User: The target is a DUF1244 domain-containing protein from Erythrobacter, possibly just one domain of it.

Target sequence: MDTNTDPLDQLPDAVAATAFRRLVRHLRHRHDAQNIDLMGLAGFCRNCLADWIVDGGFDGDKATAREVIHGMPQDEWKATRQTPATPEQLARMEASLARNAKE

Starting minibinder, 92 residues: GDDDALEEAFEEMFGKIERTLRRIARRALDNDDAFAAIANVAEMHVDAYLESPELSEPARKKLENYFNRKARRFFRLLRRLRRRKRRREEDD

Co-folded model of the target and the binder:
Amino acid sequence: MDTNTDPLDQLPDAVAATAFRRLVRHLRHRHDAQNIDLMGLAGFCRNCLADWIVDGGFDGDKATAREVIHGMPQDEWKATRQTPATPEQLARMEASLARNAKE
Amino acid sequence: GDDDALEEAFEEMFGKIERTLRRIARRALDNDDAFAAIANVAEMHVDAYLESPELSEPARKKLENYFNRKARRFFRLLRRLRRRKRRREEDD
């Protein structure tokens, strides 16, 4: 399973782009999966995906990139999809962020 | 008054978040994804605080502007620290 050549790097760009768009649309559909819960589970969320397209060369600001990922303006997402965070969610998010930084 | 107490509580909360995130950020200076995620986490903390139903709309907007200014200063500092670390490694 471990190799010196990662098969992920071998995916054609068009295949990777198709899968990425499917992922993003799936995350829009599953709006019950809150950004704070994604962060707590996996150390990234929809906002991170927006950061990644900016890093990849997206020609726009952070707010526009977030709109691309969420499918609506950020303020609309926060008003209509985002639920109030609980102390447990906040604690899980912080622990997960710390794991991002560790080896 | 009530405004003073509210402002003091917000500064205390943000100070705790800032200290925790600064500690994590020092360990994440070499990891682009971990460093970038710090800003998103700070924003989620602020959102959680500002969405309290006890806040009037004017109070919420005032505190939102205040926290956005504080957060921008905090992340400017972190990015400066990251640039200084990168320069030292290149010089060595």

What is the site like?

Reply: It is mostly helical, with a nonpolar patch formed by target Ile36, Met39, Leu90, Met93 and Leu97, and a charged region including Asp51, Arg66 and Lys78. The binder lays its second helix across both, with some contact from the first. Every structure and outcome here comes from computational prediction, and nothing is measured in a lab. Each design edits the best binder so far, called the template.

User: What do V41A and M44L do?

Reply: The pair is favored by the calculation and gives the new template. Both sit on helix 2, facing the nonpolar patch. Binder Ala41 keeps target Met93 and Leu97 but no longer reaches Met39, while Leu44 keeps target Asn35, Ile36 and Met93 but leaves Cys45. Binder Ile38 also loses target Leu97. Shorter side chains may let the helix seat more comfortably, though neither edit can be credited alone.

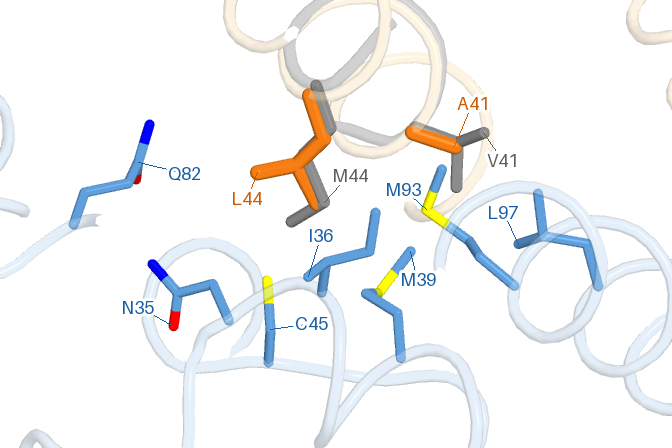
V41A and M44L near target Ile36, Met39, Met93 and Leu97, with old side chains gray, new ones orange and target residues blue. Each close-up shows one of several predicted models, with close polar atoms joined by dashes; the discussion ignores those that don't recur across predictions.

User: How about I24H with H45L?

Reply: This design is disfavored, so the template stays. On helix 1, position 24 trades target Leu97 for Ala101. On helix 2, binder His45 rests against target Leu90, Met93 and Glu94 and hydrogen-bonds to that glutamate. Leucine cannot make this bond and only grazes Leu90 and Met93. Either change could be responsible.

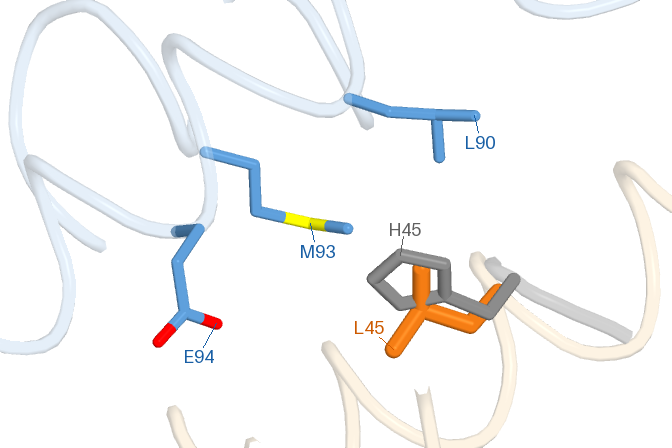
H45L beside target Leu90, Met93 and Glu94.

User: And L44Y with D47E?

Reply: The calculation is about indifferent, and neither edit is kept. Binder Tyr44 adds target Met39 and Cys45, plus a hydrogen bond to Asn47. Binder Glu47, also on helix 2, retains aspartate's salt bridge to target Lys78 and hydrogen bond to Gln82, but not its snug fit against the lysine. Binder Ala41, His45 and Glu51 each lose a contact, so gains and losses may cancel.

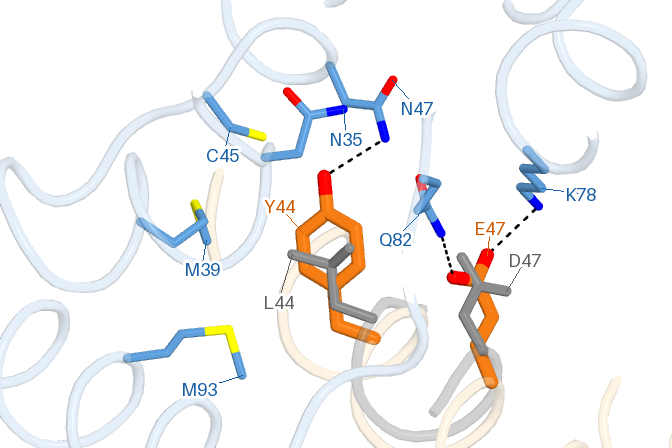
L44Y and D47E with target Met39, Cys45, Asn47, Lys78 and Gln82.

User: What happens with A28V and D47T?

Reply: They are disfavored by the calculation and dropped. Binder Val28, on helix 1, meets target Ala101 just as alanine does. Uncharged Thr47, however, forms no salt bridge and only brushes target Lys78 and Gln82, and binder Glu51 loses its bond to Gln82 too. The missing carboxylate is the likelier cause.

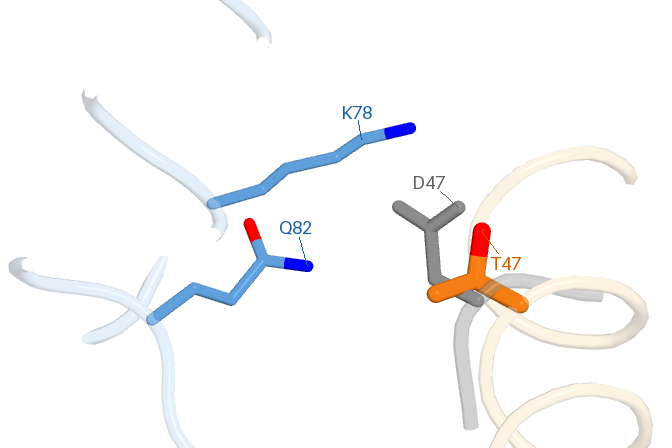
D47T next to target Lys78 and Gln82.

User: What about N40Q and L44V?

Reply: The calculation strongly disfavors them and cannot place this binder reliably, so there are no new contacts to read. In the template, which stays, Asn40 lies against target Asn47 and hydrogen-bonds to Asp51 and Arg66, while binder Leu44 sits in the nonpolar patch. A longer amide might misalign those bonds, and valine is shorter than leucine and less suited to a helix.

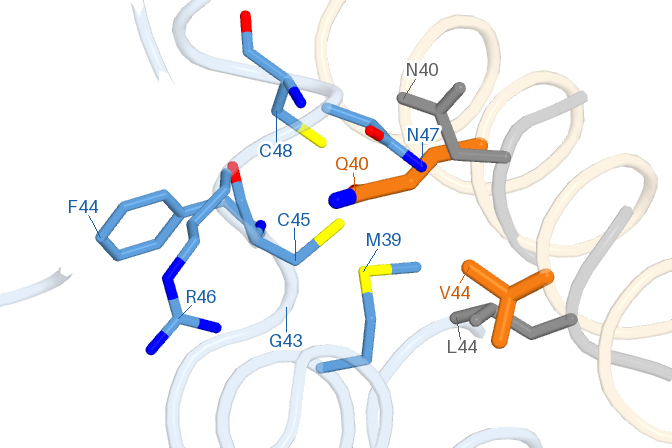
N40Q and L44V overlaid on the template's pose, near target Met39, Cys45, Asn47 and Cys48.

User: How do I38L, A48S, E51D and E90D fare?

Reply: They come out about level with the template and are not kept. Position 38 on helix 2 and position 90 on helix 3 have no stable target contact before or after. Binder Ser48 still rests on target Leu90, and binder Asp51 keeps the bond to target Gln82 while adding Pro84. Target Glu94 now packs against binder Thr20 and Ile24 instead of His45. These mild edits seem mainly to redistribute contacts.

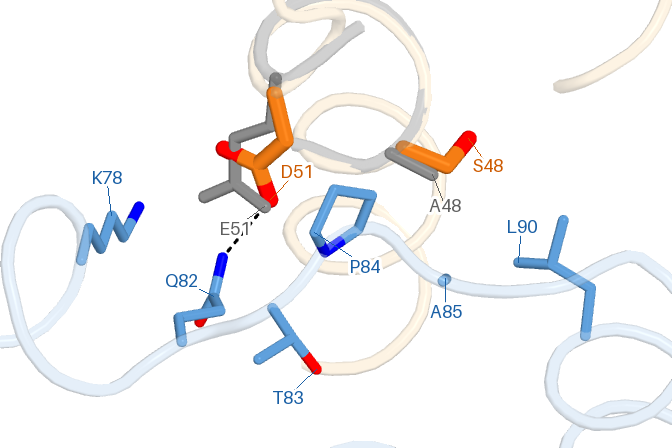
A48S and E51D near target Gln82, Pro84 and Leu90.

User: And A28M with D47E?

Reply: The calculation disfavors this design, leaving the template unchanged. Binder Met28 reaches target Asn100 as well as Ala101. Glu47 again keeps its polar links but loses packing against target Lys78, and binder Glu51 loses target Gln82. Since D47E also appears in a neutral design, bulk at 28 may be the cost, unless Tyr44 masks a penalty there.

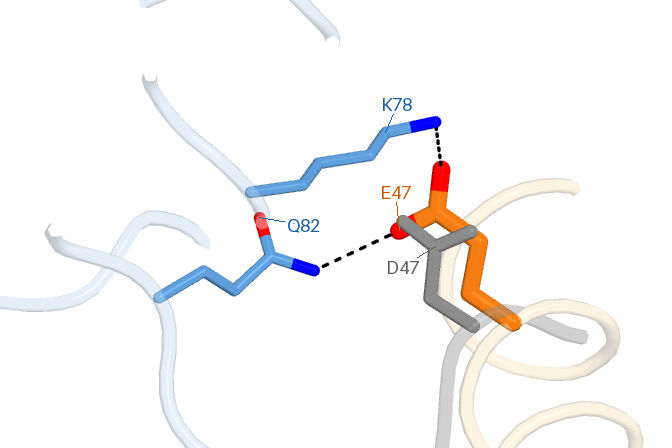
D47E beside target Lys78 and Gln82.

User: What do R27F and E43H do?

Reply: They are strongly disfavored and discarded, with no dependable binding arrangement predicted. The template's Arg27, on helix 1, only skims target Ala101, but its Glu43, on helix 2, forms salt bridges with target Arg66 and Lys78. Histidine offers those positive residues no negative charge, a plausible cause, although the phenylalanine may contribute.

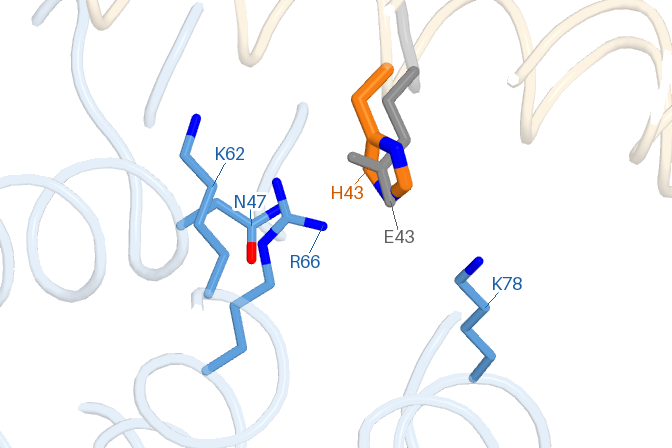
E43H with target Asn47, Lys62, Arg66 and Lys78.

User: How about I24H, R27A, A36I and H45M together?

Reply: This set is favored by the calculation and carried forward. Binder His24 keeps target Leu97, adds Ala98 and hydrogen-bonds to the Glu94 backbone, while the small Ala27 settles against target Ala101. On helix 2, binder Ile36 covers target Cys48 and Asp51, where alanine hardly reaches Asp51. Binder Met45 gives up histidine's contacts with target Glu94 and only grazes Leu90 and Met93. Binder Thr20 picks up Glu94, and Ala34 loses target Asn100.

Closer packing elsewhere may outweigh the losses at 45. I24H also appears in a disfavored design with different contacts, so its value may depend on its neighbors.

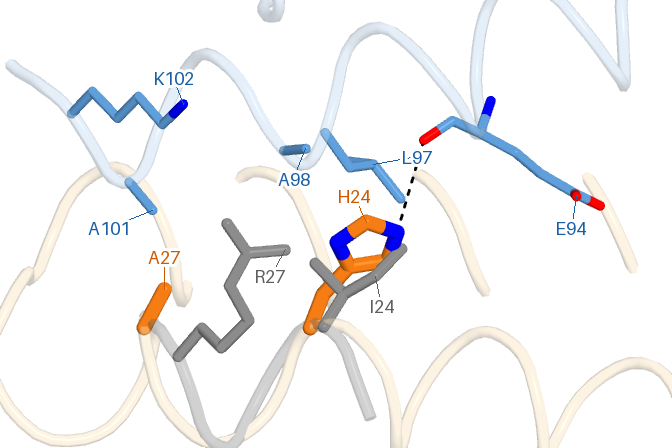
I24H and R27A near target Glu94, Leu97, Ala98 and Ala101.

User: What happens with E43M and M45A?

Reply: The calculation disfavors them by a wide margin, so the template holds. Binder Met43 touches target Arg66, but both salt bridges are gone. Position 45 stays marginal against target Leu90 and Met93 either way. As with E43H, this points to a need for negative charge at 43.

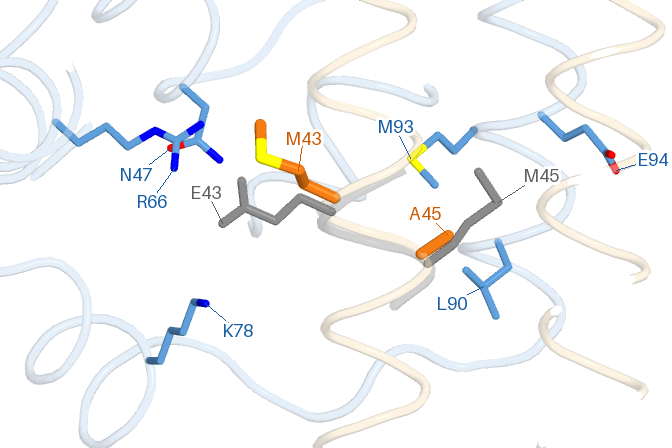
E43M and M45A with target Arg66, Lys78, Leu90 and Met93.

User: And A41Q with E51H?

Reply: That pair is disfavored and set aside. Binder Gln41 adds target Met39 and a hydrogen bond to the Met93 backbone, but binder Leu44 loses target Ile36. Further along helix 2, His51 lacks glutamate's bond to target Gln82. Crowding at 41, that lost bond, or both could explain it.

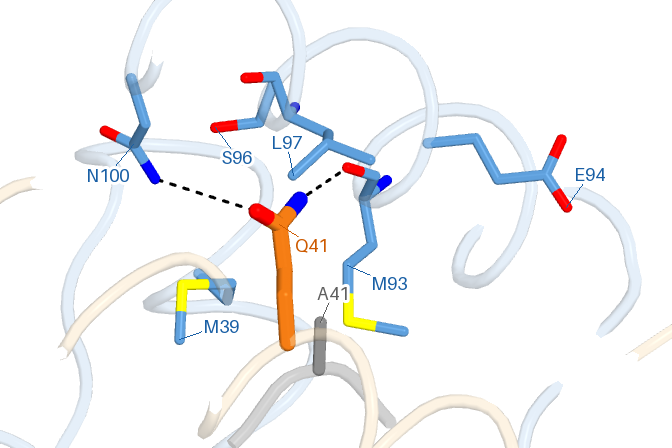
A41Q among target Met39, Met93 and Leu97.

User: What about D33F, A39G, R60K and R88A?

Reply: They are heavily disfavored, and none is kept. On helix 2, binder Phe33 skims target Trp52, as aspartate does, and also Asn100, whose backbone gains a bond from binder Asn31. The other edited positions have no stable target contact either way. The contacts do not explain so large a drop, though glycine at 39 could destabilize the main binding helix.

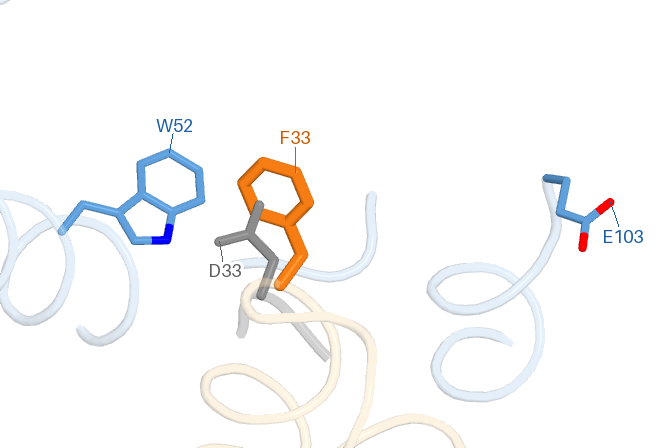
D33F near target Trp52 and Glu103.

User: How do A27L and I38F fare?

Reply: They are disfavored by the calculation, and the template remains. Binder Leu27 keeps target Ala101, and Met45 gains Met93. Phe38 presses on target Leu97, which isoleucine only brushes, while binder His24 loses that leucine. The larger side chains may displace a more useful contact.

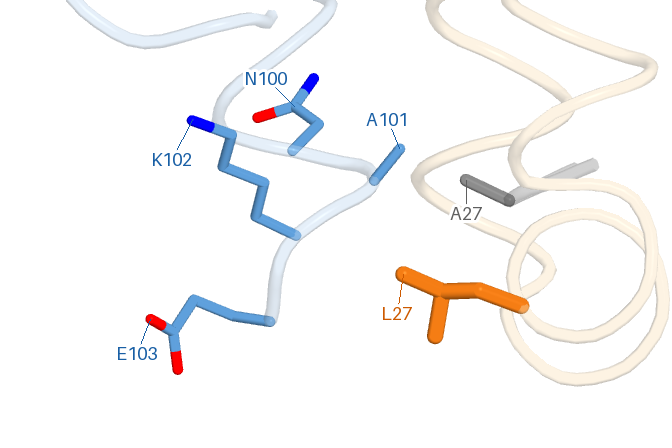
A27L beside target Asn100, Ala101 and Lys102.

User: What do N65R and F67L do?

Reply: The calculation favors them, and both join the template. They lie on helix 3, with no stable target contact before or after. Binder Met45 now rests against target Met93, but the preceding design shares that gain, so contacts alone do not explain the outcome. An indirect effect on how the binder's helices fit together is possible.

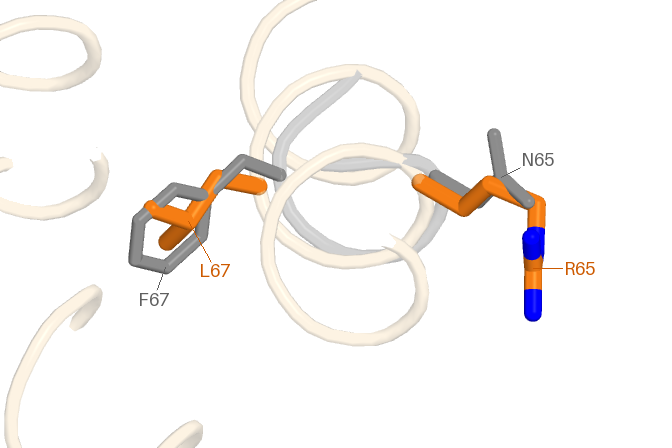
N65R and F67L, with no target residue near enough to show.

User: And D33F with A37S?

Reply: This design is disfavored and not adopted. Binder Phe33 replaces aspartate's hydrogen bond to target Trp52 with packing against Trp52 and Asn100. On helix 2, Ala37 lightly touches target Met39, Gly43, Cys48, Leu97 and Asn100, whereas serine hydrogen-bonds to the Gly43 backbone and Asn100. Those bonds may not repay burying a hydroxyl. Both designs containing D33F are disfavored, which makes it suspect too.

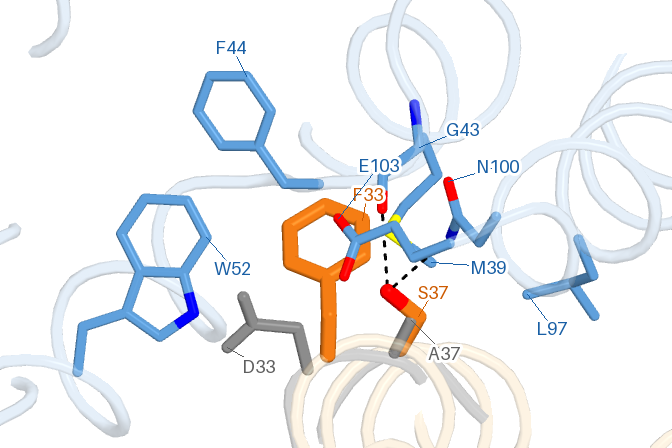
D33F and A37S with target Gly43, Trp52 and Asn100.

User: What about H24N and I38Y?

Reply: The calculation strongly disfavors them, so they are dropped. Binder Asn24 leaves target Leu97 and Ala98 for Ala101. Tyr38 keeps target Leu97 and bonds to its backbone, but binder Thr20 and Glu51 lose their packing against target Glu94 and Pro84, respectively. As with Phe38, a ring here may push position 24 off Leu97.

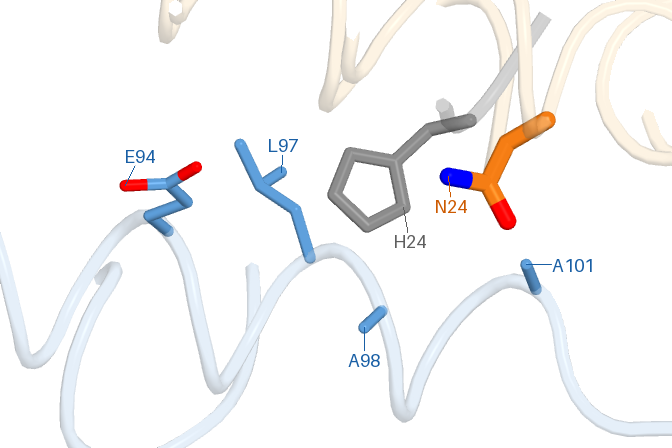
H24N near target Glu94, Leu97, Ala98 and Ala101.

User: Which design is best overall?

Reply: The template carrying I24H, R27A, A36I, V41A, M44L, H45M, N65R and F67L. The calculation strongly favors it over the start and predicts its interface with confidence.

Its sequence: GDDDALEEAFEEMFGKIERTLRRHARAALDNDDAFIAIANAAELMVDAYLESPELSEPARKKLERYLNRKARRFFRLLRRLRRRKRRREEDD

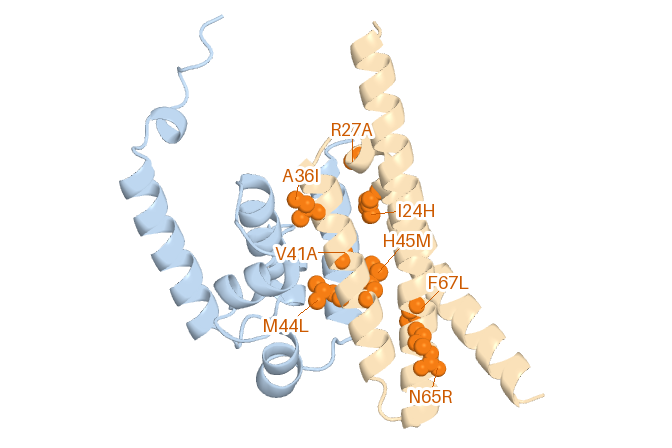
The whole final complex, with the target pale blue, the binder pale orange and side chains that differ from the start as orange spheres.

User: What does this target want from a binder?

Reply: The predictions favor a helix that serves both parts of the site, though each preference is inferred from grouped edits. On the polar side, they favor binder Asn40 bonding to target Asp51 and Arg66, Glu43 bridging target Arg66 and Lys78, and Asp47 engaging target Lys78 and Gln82. Acids at binder positions 33 and 51 add bonds to target Trp52 and Gln82, respectively.

On the nonpolar side, they favor a small Ala41 against target Met93 and Leu97, with binder Leu44 and Met45 alongside. Binder Ile36 covers target Cys48, while His24 and Ala27 bring helix 1 against target Leu97, Ala98 and Ala101.

They argue against removing the charge at binder 43 or 47, or combining glutamine at 40 with valine at 44. More tentatively, they discourage aromatic rings at 33 or 38, glycine at 39, and extra bulk at 27, 28 or 41.